Student: What chemical problem does this site on the Alteromonas NADAR family protein pose for a nanobody?

The target is: MGEGIEEIRFYRANEKPYGAFSNLSRWPVIFEGIEYPTAEHAYQAGKARKPAVRDWILSAPSPSLVAMAAHGLYYWDIVPGWSKNKFTRMKHILIAKYTQHPELRALLDSTGDARLVESATVDNEVNRTWGEVNGKGKNMLGVLLMEVREELRQDAQSEKKRA

The starting nanobody is: QVQLVESGGGLVQAGGSLRLSCAASGRTSSIFTVGWFRQAPGKERDIVAAIWISNGVAYYADSVKGRFTISRDNAKNTVYLQMNSLKPEDTAVYYCNAKLLGGSGYDAYDSWGQGTQVTVSS

Here is the predicted structure of the unmutated complex.
């Protein structure tokens, strides 16, 4: 079994230390040649069809407002196939985030084999998809974080063998 | 817990101007964006313009770019839509919408005004 395996729940970006796992945490990410203030900005940048809509959404005053902009007001310009492609996009962004920030890579590795859970408070479809609300949901952010954790460990083993 | 009242609609000749106001009252500090929408007879409600309350950055639909300007006066809790070079196609009921931070089925929720009629005669 995983040694002392526990569940690590996170939600708010300002929690220590695991708030850094939130997409709203202010860790800049270079993705597809563009620097974004947070993973959330990078993620939402792929959703809008029109550059003008994308730029306006990304001009939100805070990362949390970028996230909330996805609900209702901005759905009219969603790229075809978003519902199928969003998880792959998120995983690629997470790889970039945890590769580009050594302290985050170390934090993610330090979680051992613990189950990582985005523990959201408001019960809606988005929060049940990306996290859990009262123990219910797909927890896709947690799933992708655990996948990235394992992939970065395997990369570290390969780098060590070549050194 | 936020109420929105539109005003400034009316009848105007093509080429004329109108200024719509959306006055907010109640728990207005939770408002983070305001948009103007319009609905012509037999059509769906369409976005016209939107603005982030705290930084003033705006979005405009292609059909109104260069003719309409959205602005805000945060001291008065009011958002404006200046409509210039009006065309008969602009005839519609205009609604103001605010997105608020709060607890509902979403992290944010909408408040809508009652609408104000704009009629542009040729």
């Amino acid at each position: 079994m995983g040694e002392g395996i526990e569940e690590i729940r996170f939600y708010r970006a300002n929690e220590k230390p695991y708030g850094a796992f939130s997409n709203l945490s202010r860790w800049p990410v270079i993705f597809e040649g563009i620097e974004y203030p947070t993973a959330e900005h990078a993620y939402q940048a792929g959703k809008a069809r029109k550059p003008a809509v994308r730029d306006w959404i990304l001009s939100a005053p805070s990362p949390s407002l970028v996230a909330m902009a996805a609900h209702g007001l901005y759905y009219w310009d969603i790229v075809p196939g978003w519902s199928k492609n969003k998880f792959t996009r998120m995983k690629h962004i997470l790889i970039a985030k945890y590769t580009q920030h050594p302290e985050l890579r170390a934090l993610l590795d330090s979680t051992g084999d613990a189950r990582l859970v985005e523990s959201a408070t408001v019960d809606n479809e988005v929060n049940r998809t990306w996290g859990e609300v009262n123990g219910k949901g797909k927890n896709m952010l947690g799933v992708l974080l655990m996948e990235v954790r394992e992939e970065l460990r395997q990369d570290a083993q390969s780098e060590k063998k070549r050194a | 817990q936020v109420q929105l009242v539109e005003s400034g609609g009316g009848l105007v000749q093509a080429g004329g101007s109108l200024r719509l106001s959306c006055a907010a009252s109640g728990r207005t500090s939770s408002i983070f964006t305001v948009g103007w929408f319009r609905q012509a007879p037999g059509k769906e409600r369409d976005i016209v313009a939107a603005i982030w309350i705290s930084n003033g950055v705006a979005y405009y639909a292609d059909s109104v770019k260069g003719r309409f300007t959205i602005s805000r006066d945060n001291a008065k809790n009011t958002v404006y839509l200046q409509m210039n070079s009006l065309k008969p196609e602009d005839t519609a009921v205009y609604y103001c919408n605010a997105k608020l931070l709060g607890g509902s089925g979403y992290d944010a929720y909408d408040s809508w005004g009652q609408g104000t009629q704009v009629t542009v005669s040729s």

Tutor: A binder must cover exposed nonpolar side chains on helices, including W56, L65 and M68, while satisfying nearby backbone groups and polar loops that would otherwise bond to water. All structures here are model-generated, and the binding effects are predicted from them rather than measured. Numbering runs sequentially along each chain, without an antibody scheme.

Student: What does W52M in the binder's CDR2 do?

Tutor: Predicted affinity falls sharply. Binder W52 lies against target W56, I57, A60, P61 and A69, and hydrogen-bonds to S59 and the W56 backbone. The mutant cannot be placed reliably, perhaps because methionine lacks the broad indole ring and its NH.

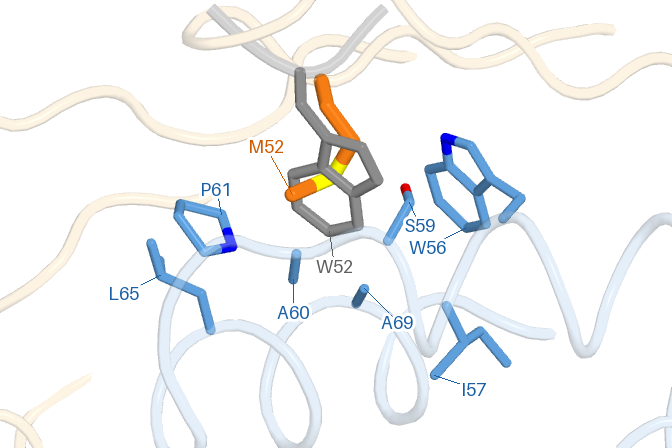
W52M near target W56, I57 and P61, with the old side chain gray, the new one orange and target residues blue. Throughout, dashed lines are the polar contacts of just the one model drawn; a bond that most other predictions lack is treated as absent in the text.

Student: And W52Q?

Tutor: That is computed to be strongly unfavorable, with no dependable binding geometry. Glutamine can donate hydrogen bonds, so that ability alone apparently cannot replace tryptophan.

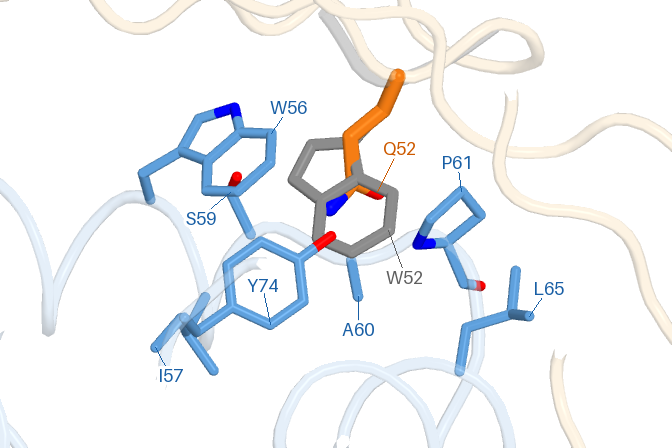
W52Q, overlaid on the parent's pose, near target W56, S59 and P61.

Student: How about A108Y in CDR3?

Tutor: It is predicted to improve binding and enters the parent sequence. Alanine touches target M68, whereas tyrosine rests on G72, and binder Y106 gains contact with target A67. Glycine leaves the helix backbone exposed, which may suit a flat ring.

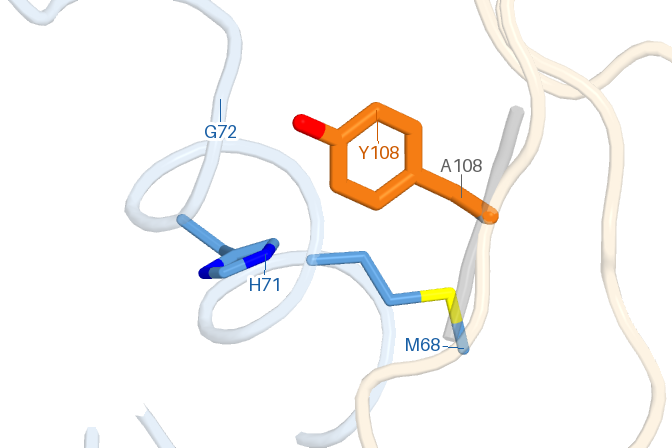
A108Y beside target M68, H71 and G72.

Student: What happens with Y106M and Y108K together in CDR3?

Tutor: Predicted affinity falls, so both tyrosines stay. Position 106 gives up target A67 and only grazes V122, while 108 moves from target G72 to H71. Binder K99 also loses target L73. Flexible chains may cover this surface less well than rings, but neither substitution is isolated.

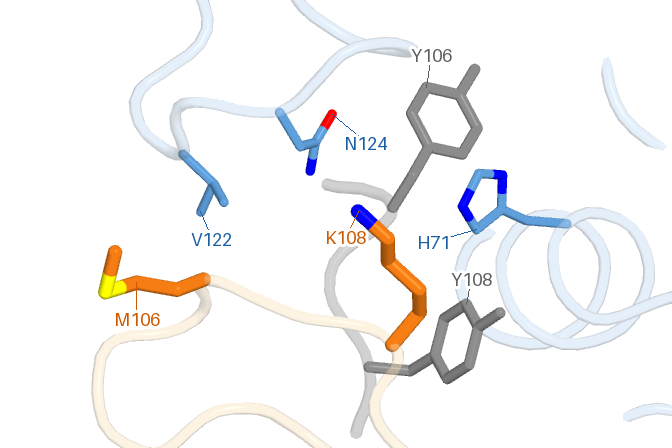
Y106M and Y108K near target H71, V122 and N124, with the old binder overlaid on the new pose.

Student: And T33R in CDR1, combined with W52F?

Tutor: The pair is predicted to impair binding severely. In the parent, T33 touches target L73 and W52 occupies its patch around target W56; the mutant has no trustworthy placement. Phenylalanine's smaller ring and missing NH could be responsible, though the long, charged arginine might also interfere.

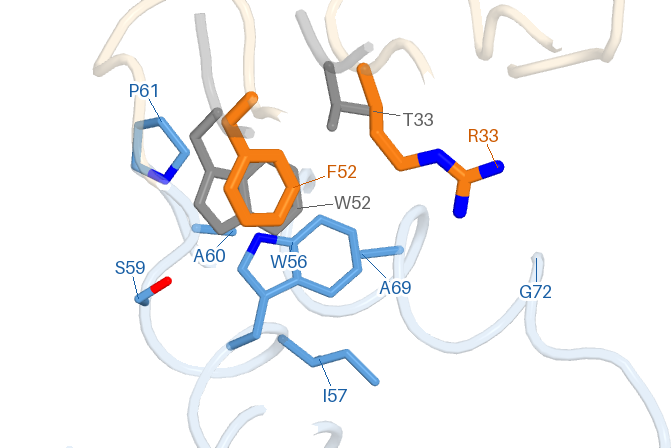
T33R and W52F with target W56, P61 and G72.

Student: What about L101Y in CDR3?

Tutor: Predicted affinity is essentially unchanged, and the parent sequence keeps leucine. Either side chain meets target M68. Binder Y106 gains packing and a hydrogen bond with target E40, while binder V57 loses target S59, with no evident net benefit.

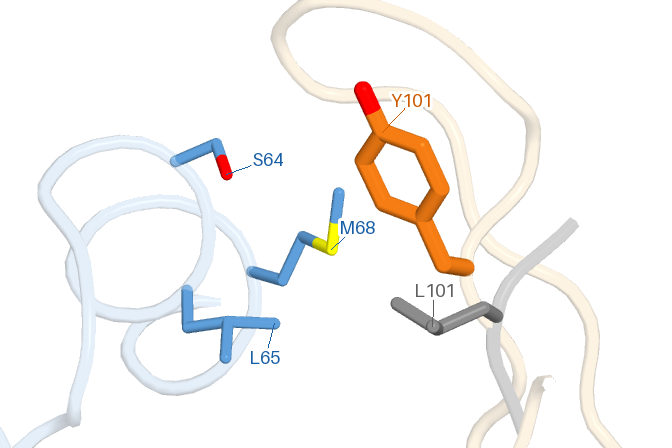
L101Y beside target S64, L65 and M68.

Student: How does G105E, in the same loop, fare?

Tutor: It is computed to be favorable and is carried forward. Glycine only brushes target Y11 and M68, but glutamate reaches L24. Binder Y106 also gains target Y11 and L24, although V57 loses target S59. No salt bridge appears, so the benefit may come from closer packing of the loop.

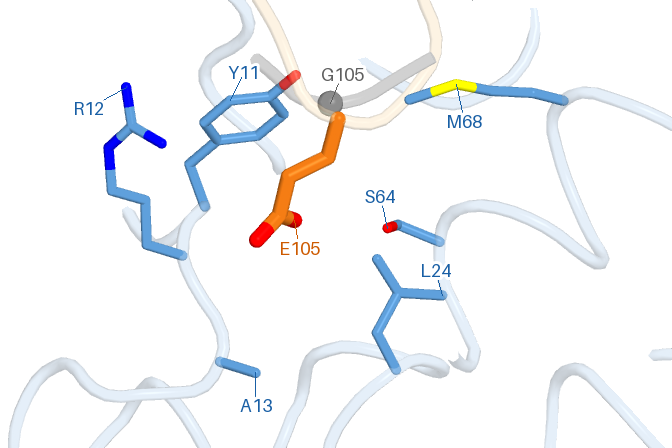
G105E near target Y11, R12 and L24.

Student: What does I51W in CDR2 do?

Tutor: It is predicted to be harmless but no improvement, so isoleucine stays. Both residues scarcely reach target W56, suggesting that the extra bulk adds little interface. Elsewhere, binder Y108 gains a hydrogen bond to the target G72 backbone, while K99 and Y106 lose target L73 and A67, respectively.

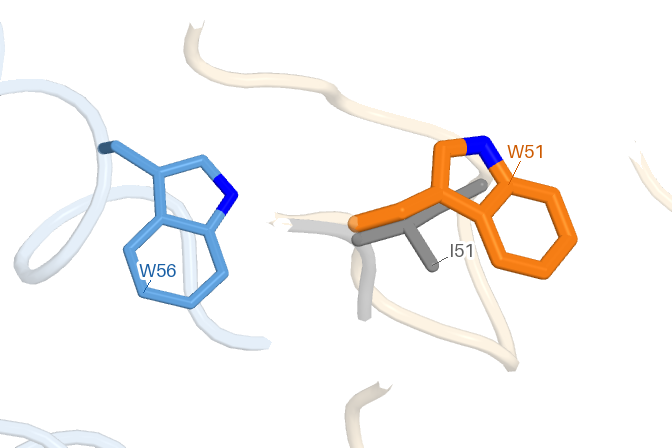
I51W with target W56.

Student: And Y59E in CDR2 with S104I in CDR3?

Tutor: This mutant is computed to be unfavorable and is dropped. Y59 covers target A52, V53 and W56; glutamate instead lies against D55, W56 and S59, bringing like charges together at D55. Position 104 trades several glancing contacts for packing on target V122.

The binder shifts: its T33 and D46 gain target W56 and K50, respectively, but its F37 and I47 leave target W76, and its N55 loses a hydrogen bond to target S59. Charge repulsion is a plausible cause, though S104I may contribute.

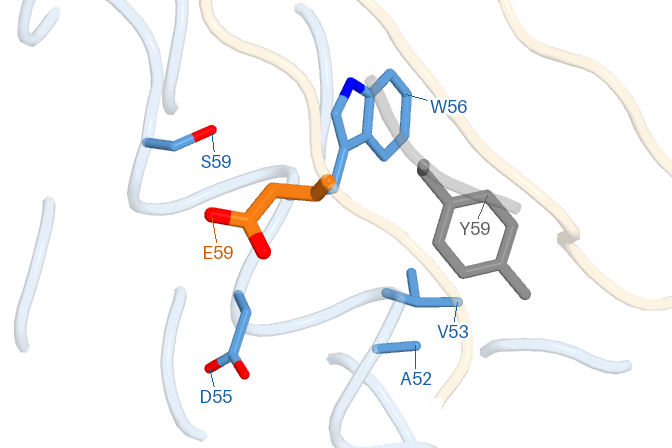
Y59E near target V53, D55 and W56.

Student: What about A58Y in CDR2?

Tutor: Predicted affinity falls steeply. Alanine hardly touches target W56, so lost contacts do not explain why no convincing complex emerges. Tyrosine might crowd or distort CDR2.

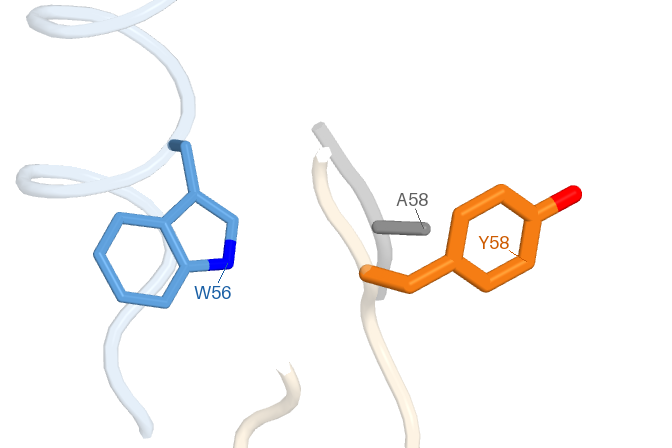
A58Y with target W56.

Student: How do W52L and Y106I fare together?

Tutor: They are predicted to be very harmful, leaving the binding orientation unresolved. The parent's W52 spans the patch around target I57 and P61, while Y106 covers target Y11, L24 and A67. Branched side chains preserve hydrophobicity but probably not the fit, and their effects cannot be separated.

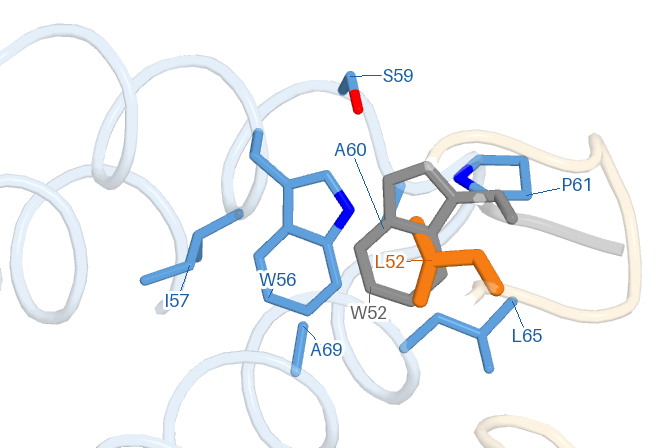
W52L near target W56, I57, P61 and L65.

Student: And W52M alone, in the current parent sequence?

Tutor: Again it is computed to be strongly unfavorable, without a reliable pose. The changes in CDR3 apparently cannot make up for tryptophan's packing and its hydrogen bonds to target W56 and S59.

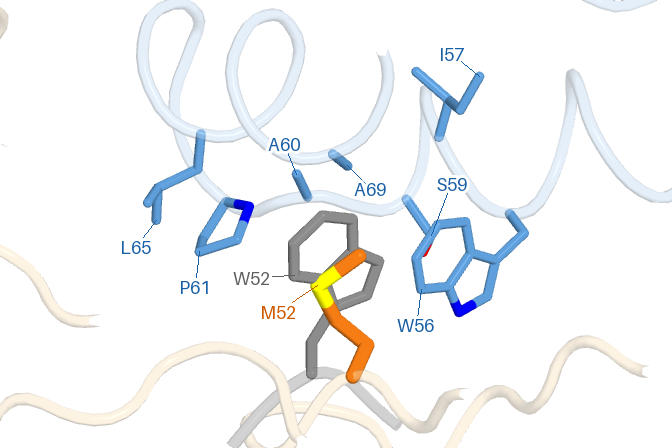
W52M among target W56, S59, L65 and A69.

Student: What about N55F in CDR2 with D107Y in CDR3?

Tutor: This combination is predicted to impair binding greatly. Binder N55 hydrogen-bonds to the target S59 backbone, and D107 sits against target V122. Both small polar residues become bulky aromatics, but without a credible mutant complex the cause remains uncertain.

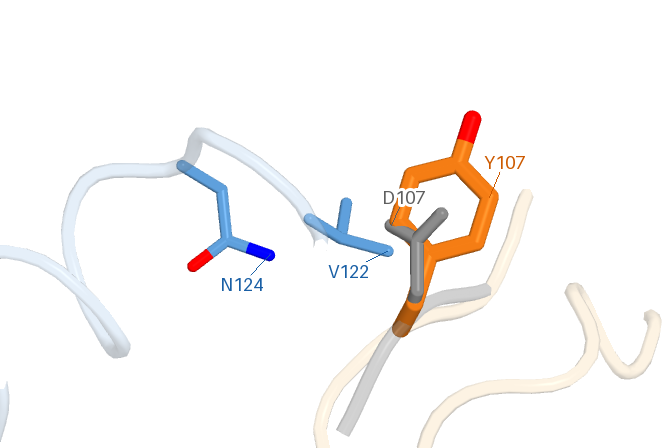
D107Y beside target V122 and N124.

Student: And N55R by itself?

Tutor: Predicted affinity falls sharply here too, and the docking is uncertain. Asparagine's short amide may be well placed to bond to the target S59 backbone, in a way that longer, charged arginine cannot reproduce.

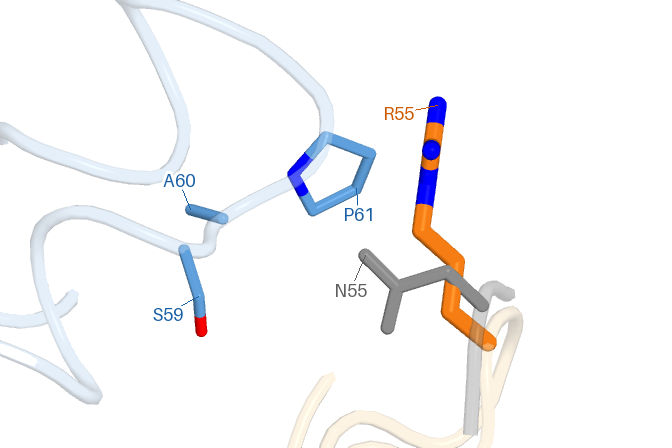
N55R near target S59, A60 and P61.

Student: What happens with Y59L plus D110E in CDR3?

Tutor: Predicted affinity rises, and both join the parent sequence. Leucine keeps tyrosine's contacts with target A52, V53 and W56, suggesting that nonpolar coverage is enough there, without the charge that Y59E introduces. D110 has no stable contact, and E110 just brushes target Y74.

Binder F37 moves from target W76 to Y74, and Y106 gains packing and a backbone hydrogen bond with target H71. Binder I47 and K99 lose target W76 and L73, respectively. Neither substitution can take sole credit.

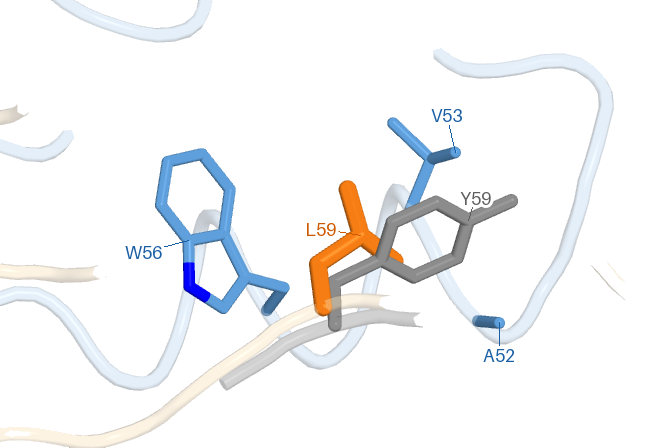
Y59L beside target A52, V53 and W56.

Student: And L101R with S104G, both in CDR3?

Tutor: They are predicted to be helpful and are kept. Arginine retains leucine's contact with target M68 and adds L65, plausibly through its long hydrocarbon stem. Glycine, like serine, only skims target Y11, M68, T121 and V122.

Binder E105 now forms a salt bridge with target R12, lies against Y11 and hydrogen-bonds to it through its own backbone, while Y106 loses its target H71 contacts. Glycine may let the loop settle differently, but the gain belongs to the pair.

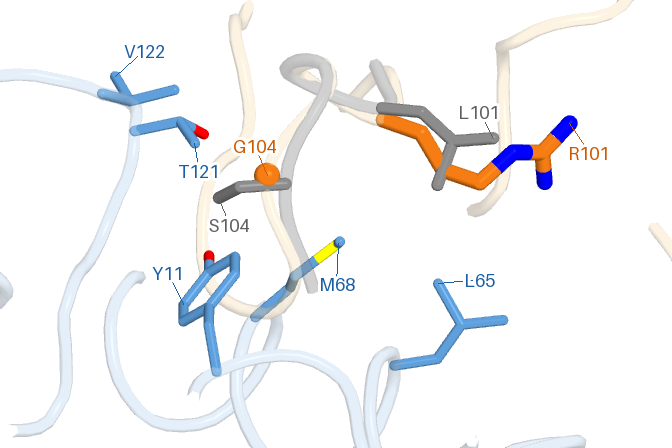
L101R and S104G near target Y11, L65, M68 and V122.

Student: Which design is best overall?

Tutor: The one carrying Y59L, L101R, S104G, G105E, A108Y and D110E. It is predicted to bind far better than the start, with a confidently modelled interface.

Its sequence is: QVQLVESGGGLVQAGGSLRLSCAASGRTSSIFTVGWFRQAPGKERDIVAAIWISNGVALYADSVKGRFTISRDNAKNTVYLQMNSLKPEDTAVYYCNAKLRGGGEYDYYESWGQGTQVTVSS

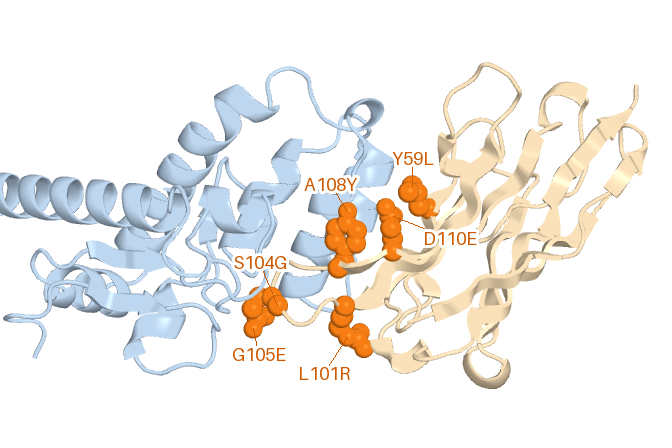
The final complex, with the target pale blue, the binder pale orange and side chains that differ from the start as orange spheres.

Student: So what does this target want from a binder?

Tutor: In CDR2, the predictions favor tryptophan at 52 against the target's W56 to P61 stretch, asparagine at 55 for the target S59 backbone, a small residue at 58 and a hydrophobic one at 59. Binder F32 and R101 cover target L65 and M68.

In CDR3, they favor tyrosines at 106, over target Y11, L24 and A67, and at 108, over G72. Glutamate suits 105, where it reaches target R12 when accompanied by binder R101 and G104. They argue against replacing binder W52 or N55 and against adding bulk at 58. More tentatively, they disfavor exchanging those CDR3 rings for nonaromatic chains or placing negative charge beside target D55.